Researcher: The target is the MGS-like domain of the carbamoyl phosphate synthase large chain from Streptomyces coelicolor: GPLPTKGRAFISVANRDKRSMIFPARELVAHGFELMATSGTAEVLKRNGINATVVRKQSEGTGPNGEKTIVQLIHDGEVDLIVNTPYGTSGRLDGYDIRTAAVARSVPCLTTVQALAAAVQGIDALNHGDVGVRSLQEHAAFLIAA

The starting binder is an antibody Fv: VH: QVQLQESGPGLVKPSETLSLTCTVSGFSVLLHNTHWVRQAPGKGLEWLGVIGQLGGRHYNTPFTSRLTISVDTSKNQFSLKLSSVTAADTAVYYCARSELVILLHWGQGTLVTVSS VL: EIVLTQSPDFQSVTPKEKVTITCRASQSVKRRLHWYQQKPDQSPKLLIKHASQKQSGIPSRFSGSGSGTDFTLTINSLEAEDAATYYCQQDESRLRTFGQGTKLEIK

Here is the predicted structure of the unmutated complex.
């Protein structure tokens, strides 16, 4: 589906990617995204001044108070963008479930930090107004309706 | 525990700038998306805008030329300035914090009257 | 702008009755429709998020349903404390909007 410019982004990356995801994650929150992450990724984000809500892996199942897994959240329509760079057997199994849910719900799923960095550049261009004829028409119509 | 509290003058003259501050506790304004919402007397709720983590701002379209939302990290506060006010801007103003986009935590609200 | 239209605007209700409030969106908001309760001189309180997910501590008599453009809030046995104004709100759009409100009063 089309690249989202706002909403909820889920980030779960392999250890090798945790350092390199920081700058693009910071750019997502600067655009107003609110982040979800698995615990290890969220911990690294927190140490770097970025808040993310910790969510459960599919393999952890529903929590004791009904806390949903990332796969449940995707199926419920609560996720707008996914960044998942799985590694190893366990990471590949969780990643498969995430990608399968993302396809079922047409949620963009970025599988490398390089793809995330490129997506952030696209989001920045869309939010800073690549002004086209249609964009001017949409803006004018909104101002009149207000 | 998350708490938000609006403060500012209750009376503002037409054509002047309405200025409100939201003081928060239990979280850092830099790490969360925070919002302003207003409600004219006897009317419904109107979302004004948001300032997100690290300062990203988005305003409701009718307010883009008059509204500024900003943060003061040293005081853990965020603020609203609305310029060129008229009687139509008389309302109870709420500050709020979202959790995963949902407006979950609200201040108590403060009435601002625009009158000569 | 996504316009949310609630019905009814006002209803006077006897305790124990079932109350149904509807919210119609001008375009699909998927399930990104939330319900708030606002009692006099109080701030709004979230009741239901994502069309049907009750917040912790919300009584079982409240329920929500719908997706797309048509949504319903139901109170299955009204209590006196439920006298309030109810608002639907969407965040499918970056520009959040609220319904005009439904005021419930006790007869």

Where do they meet?

Modeller: VH covers target Val29, Asn51 and the strand residues Arg8, Glu34 and Met36. VL reaches Arg8 and the target loops bearing Lys6, Glu78 and Asp80. All structures and binding effects here are predictions, not measurements. Numbering is sequential along each chain rather than by an antibody scheme.

Researcher: What about serine in place of VL Gln53, with leucine in place of VL Arg94?

Modeller: Gln53 hydrogen-bonds to target Glu78; Arg94 lies against target Lys6 and bonds to Asn127 and the Thr5 backbone. The pair is predicted to diminish binding greatly. No reliable pose emerges, so lost polar contacts are only a possible cause. The starting design remains the template, the best so far.

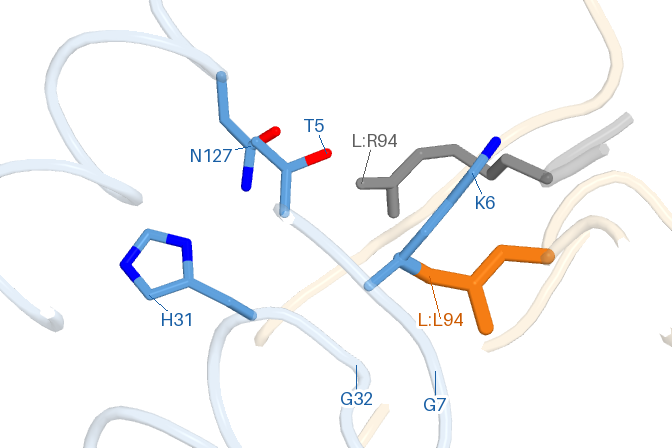
Leucine in place of VL Arg94 near target Thr5, Lys6 and Asn127, with the old side chain gray, the new orange and the target blue. Here and below, any dashes link polar atoms that lie close in one sampled model; the discussion ignores those that don't recur across predictions.

Researcher: And serine in place of both VH Gln53 and VH Leu100?

Modeller: Gln53 touches target Val29 and Asn51. Leu100 nestles among target Arg8, Met36 and Thr53, its backbone bonding to Glu34. The predicted loss is large, with no dependable pose. Serine may be too small at either position.

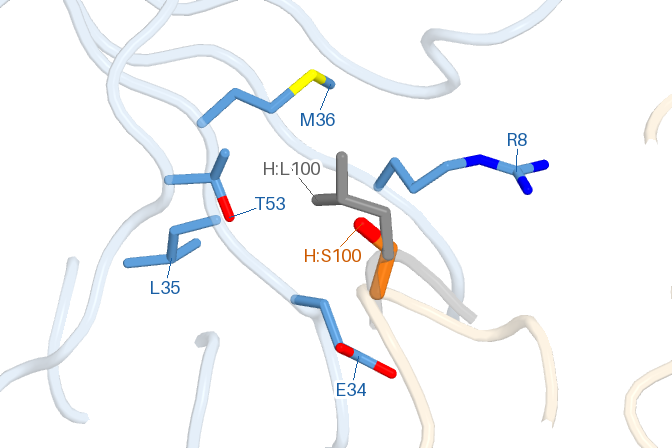
Serine in place of VH Leu100, overlaid beside target Arg8, Met36 and Thr53.

Researcher: Alanine in place of VH Ser98?

Modeller: This CDR-H3 serine hydrogen-bonds to target Glu34. Alanine is expected to reduce affinity sharply. The pose becomes uncertain, and since only a hydroxyl is removed, that bond probably matters.

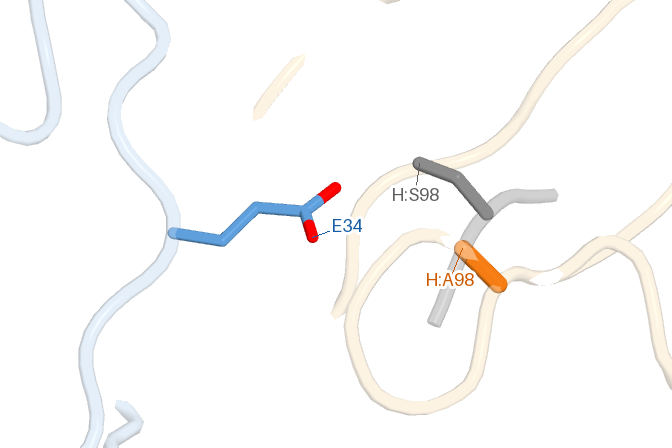
Alanine in place of VH Ser98, with target Glu34.

Researcher: Methionine in place of VH Val101?

Modeller: Valine rests against target Gly7 and Arg8, its backbone bonding to Glu34. Methionine is predicted to boost binding, and this variant becomes the template. It keeps those contacts and also lies along Glu34, while VL Asp91 gains a salt bridge to target Arg8. The longer, flexible side chain probably fills the space better.

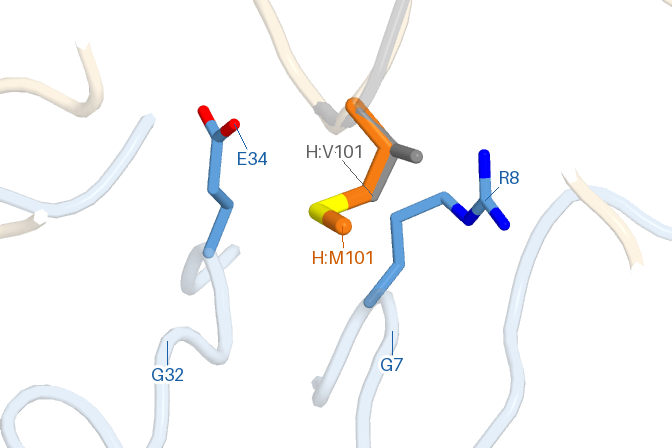
Methionine in place of VH Val101, overlaid beside target Gly7, Arg8 and Glu34.

Researcher: Isoleucine in place of VH Leu31?

Modeller: This CDR-H1 leucine touches target Asn51 and bonds to it through its backbone. The result is a large predicted loss. No credible pose remains, and the contacts don't explain why so modest a substitution costs so much.

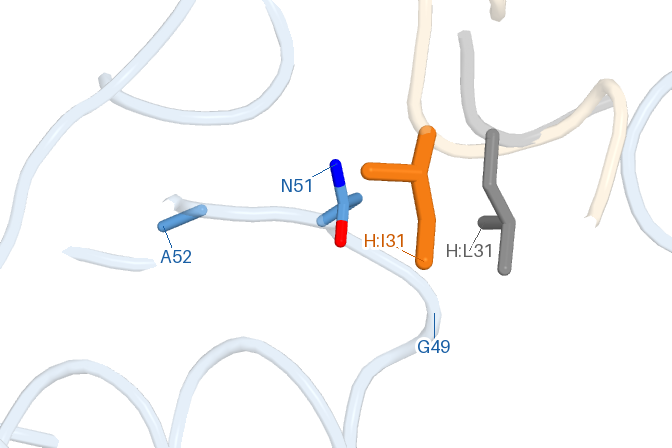
Isoleucine in place of VH Leu31, overlaid beside target Asn51.

Researcher: What about threonine in place of VH Leu31, with tyrosine in place of VH Gly52?

Modeller: Leu31 meets target Asn51 as before, while Gly52 in CDR-H2 only grazes target Phe142. Together they are expected to enhance affinity, and both enter the template. Tyrosine lies against target His31 and Gly32. Threonine hardly reaches Asn51, but VH His32 now hydrogen-bonds to it. The ring plausibly adds useful surface, though the pairing prevents assigning credit.

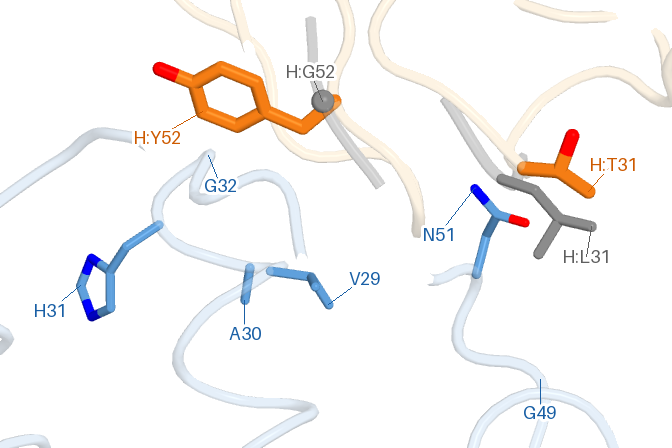
Tyrosine in place of VH Gly52 and threonine in place of VH Leu31, with target His31, Gly32 and Asn51.

Researcher: Glycine in place of VH Leu54, with tyrosine in place of VL Arg94?

Modeller: Leu54 touches target Val29. Arg94 meets target Lys6 and bonds to the Thr5 and His31 backbones. This variant is predicted to diminish binding. Tyrosine keeps only the Lys6 contact, and the VL Asp91 bridge to target Arg8 disappears. Glycine's backbone bonds to target Arg134 and VH Arg57 pairs with target Glu138, apparently too little compensation.

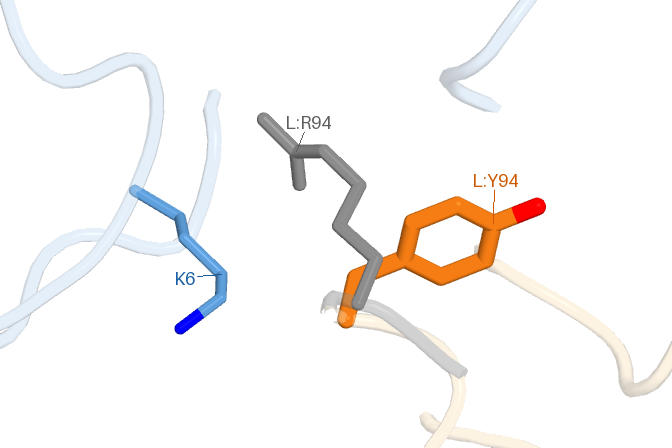
Tyrosine in place of VL Arg94, overlaid beside target Lys6.

Researcher: Serine in place of VH Asn33, with aspartate in place of VH Met101?

Modeller: Asn33 bonds to target Glu34 and the Gly32 backbone; Met101 covers target Gly7, Arg8 and Glu34. The outcome is a predicted loss. Serine retains only the Glu34 bond. Aspartate forms a salt bridge with Arg8 but sits near negative Glu34, so repulsion may offset the attraction. Either substitution could be responsible.

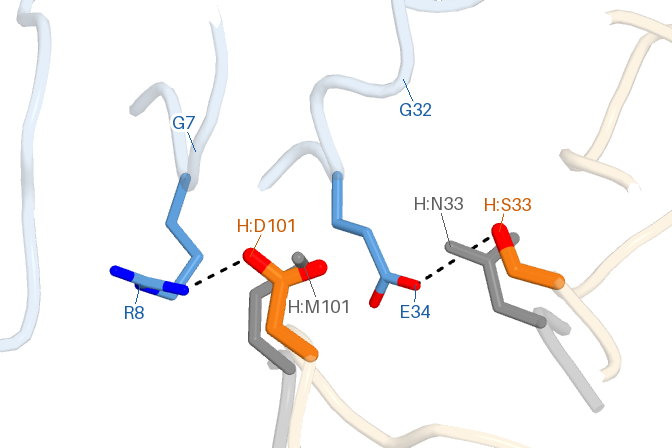
Aspartate in place of VH Met101 and serine in place of VH Asn33, with target Arg8, Gly32 and Glu34.

Researcher: Lysine in place of VH Leu100?

Modeller: Leucine now contacts target Glu34, Met36 and Thr53, with backbone bonds to Arg8 and Glu34. Lysine is expected to reduce affinity greatly, and the binder cannot be placed reliably. Burying a charge there is probably costly. A need for nonpolar bulk would also fit the earlier serine variant.

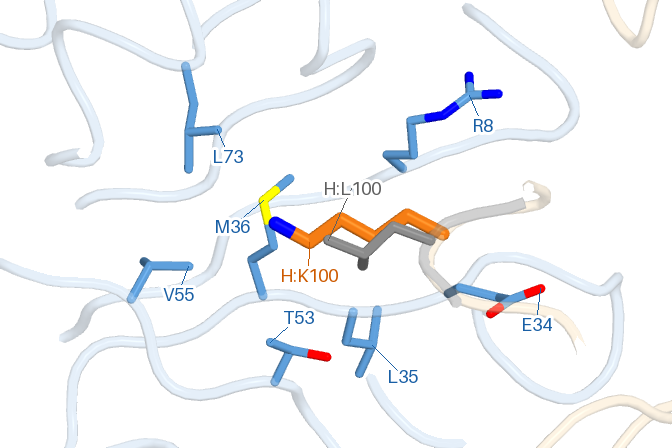
Lysine in place of VH Leu100, overlaid beside target Glu34, Met36 and Thr53.

Researcher: Glutamine in place of VH Tyr52?

Modeller: The ring rests on target His31 and Gly32. Replacing it is predicted to diminish binding. Glutamine bonds to the target backbone at Val29 and Ala30, but the ring's contacts go, as does the bond from VH Asn33 to target Gly32. Aromatic packing seems to suit this spot better than those new hydrogen bonds.

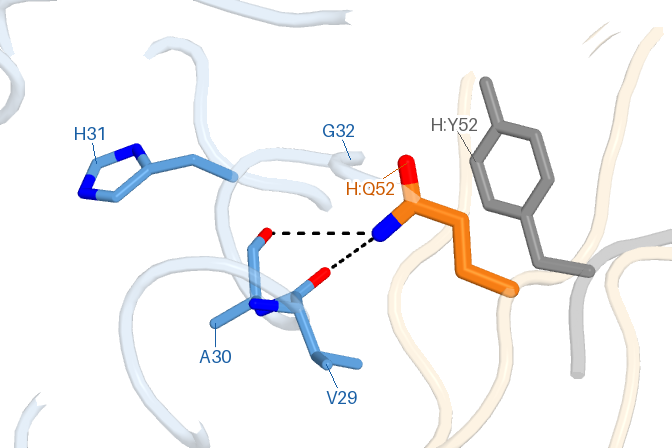
Glutamine in place of VH Tyr52, with target Val29, Ala30, His31 and Gly32.

Researcher: Aspartate in place of VH Ser98?

Modeller: Serine still bonds to target Glu34. A large predicted loss follows. The binder adopts a different pose, in which aspartate has no lasting target contact. Like alanine, it lacks the hydroxyl donor, and its charge probably repels Glu34 too.

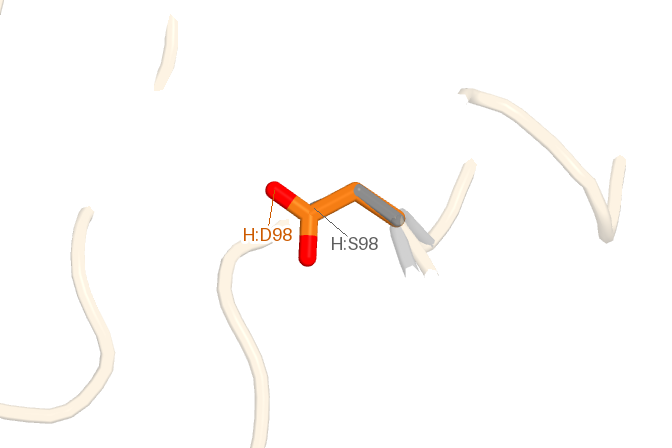
Aspartate in place of VH Ser98, overlaid, with no target residue near enough to draw.

Researcher: Glycine in place of VH Met101, with lysine in place of VL Arg32?

Modeller: Met101 spans target Gly7, Arg8 and Glu34. Arg32 leans on target Arg8, bonds to the Gly77 backbone and pairs with Asp80. This variant is expected to reduce affinity steeply. The pose shifts, and glycine keeps only its backbone bond to Glu34. Lysine holds Asp80 but loses the other contacts and approaches positive target Lys6. Lost packing at either position could contribute.

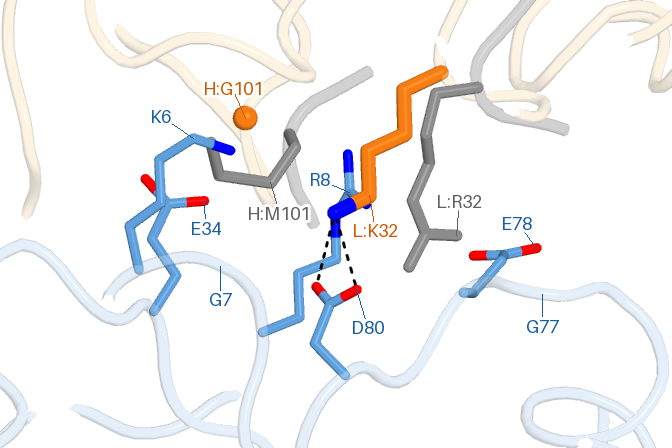
Lysine in place of VL Arg32 and glycine in place of VH Met101, with target Lys6, Arg8, Glu34 and Asp80.

Researcher: Glutamate in place of VL Asp91?

Modeller: This CDR-L3 aspartate pairs with target Arg8, and its backbone bonds to target Lys6. Glutamate brings a predicted gain and joins the template. It preserves those interactions and adds a salt bridge to Lys6, probably because the extra methylene lets its charge reach both basic side chains.

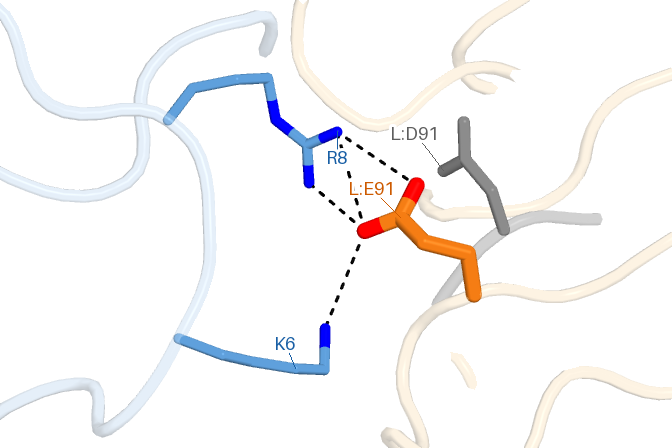
Glutamate in place of VL Asp91, with target Lys6 and Arg8.

Researcher: Arginine in place of VL Lys30, with serine in place of VL Gln53?

Modeller: Lys30 has no consistent target partner; Gln53 now bonds to target Lys68 and touches Asp76. Predicted binding is essentially unchanged, so the template stays. Arginine pairs with target Asp80 and serine bonds to target Lys68 and Glu78, while VL Lys49 loses its bridge to Glu78. These effects may cancel.

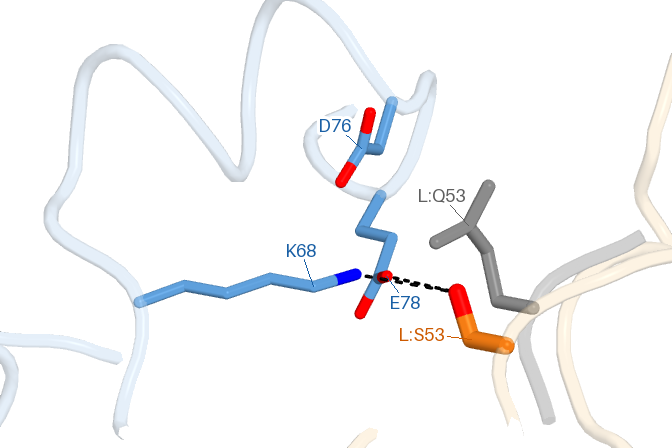
Serine in place of VL Gln53, with target Lys68, Asp76 and Glu78.

Researcher: Serine in place of VH Ile102?

Modeller: Isoleucine only brushes target Arg8. Serine is predicted to diminish binding. It makes no stable target contact, and VL Arg32 loses its hold on target Arg8 and Gly77. Isoleucine may therefore act indirectly, supporting nearby binder residues.

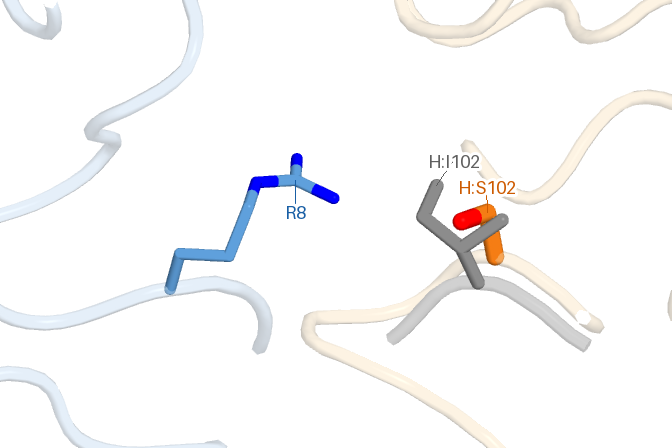
Serine in place of VH Ile102, with target Arg8.

Researcher: Which design is best overall?

Modeller: The one carrying VH Thr31, Tyr52 and Met101 with VL Glu91, a large predicted gain over the start: VH: QVQLQESGPGLVKPSETLSLTCTVSGFSVLTHNTHWVRQAPGKGLEWLGVIYQLGGRHYNTPFTSRLTISVDTSKNQFSLKLSSVTAADTAVYYCARSELMILLHWGQGTLVTVSS VL: EIVLTQSPDFQSVTPKEKVTITCRASQSVKRRLHWYQQKPDQSPKLLIKHASQKQSGIPSRFSGSGSGTDFTLTINSLEAEDAATYYCQQEESRLRTFGQGTKLEIK

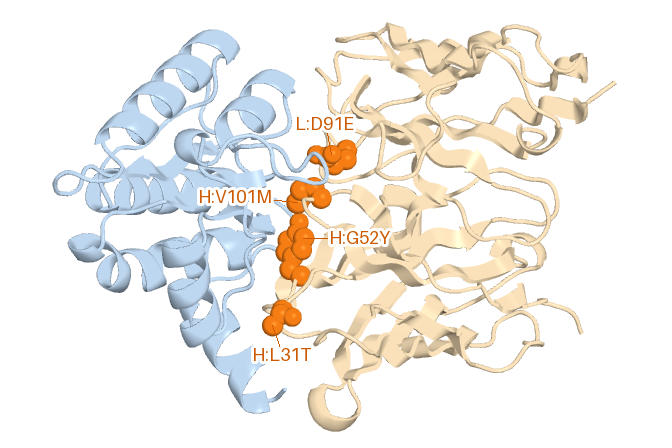
The whole final complex, with the target pale blue, the binder pale orange and side chains that differ from the start as orange spheres.

Researcher: What does this target want from a binder?

Modeller: The predictions favor a CDR-H3 fitted around target Arg8 and Glu34: a small hydroxyl donor at VH 98, leucine's nonpolar bulk at VH 100, a long uncharged side chain at VH 101 and hydrophobic support at VH 102. They also favor an aromatic ring at VH 52 against target His31 and Gly32, and an acid at VL 91 long enough to reach target Lys6 and Arg8.

VL Arg32 and Arg94, which both bond to the target backbone, look worth keeping, though that evidence comes only from paired substitutions. The predictions argue against acids beside target Glu34, lysine at VH 100 and shrinking the nonpolar side chains of CDR-H3.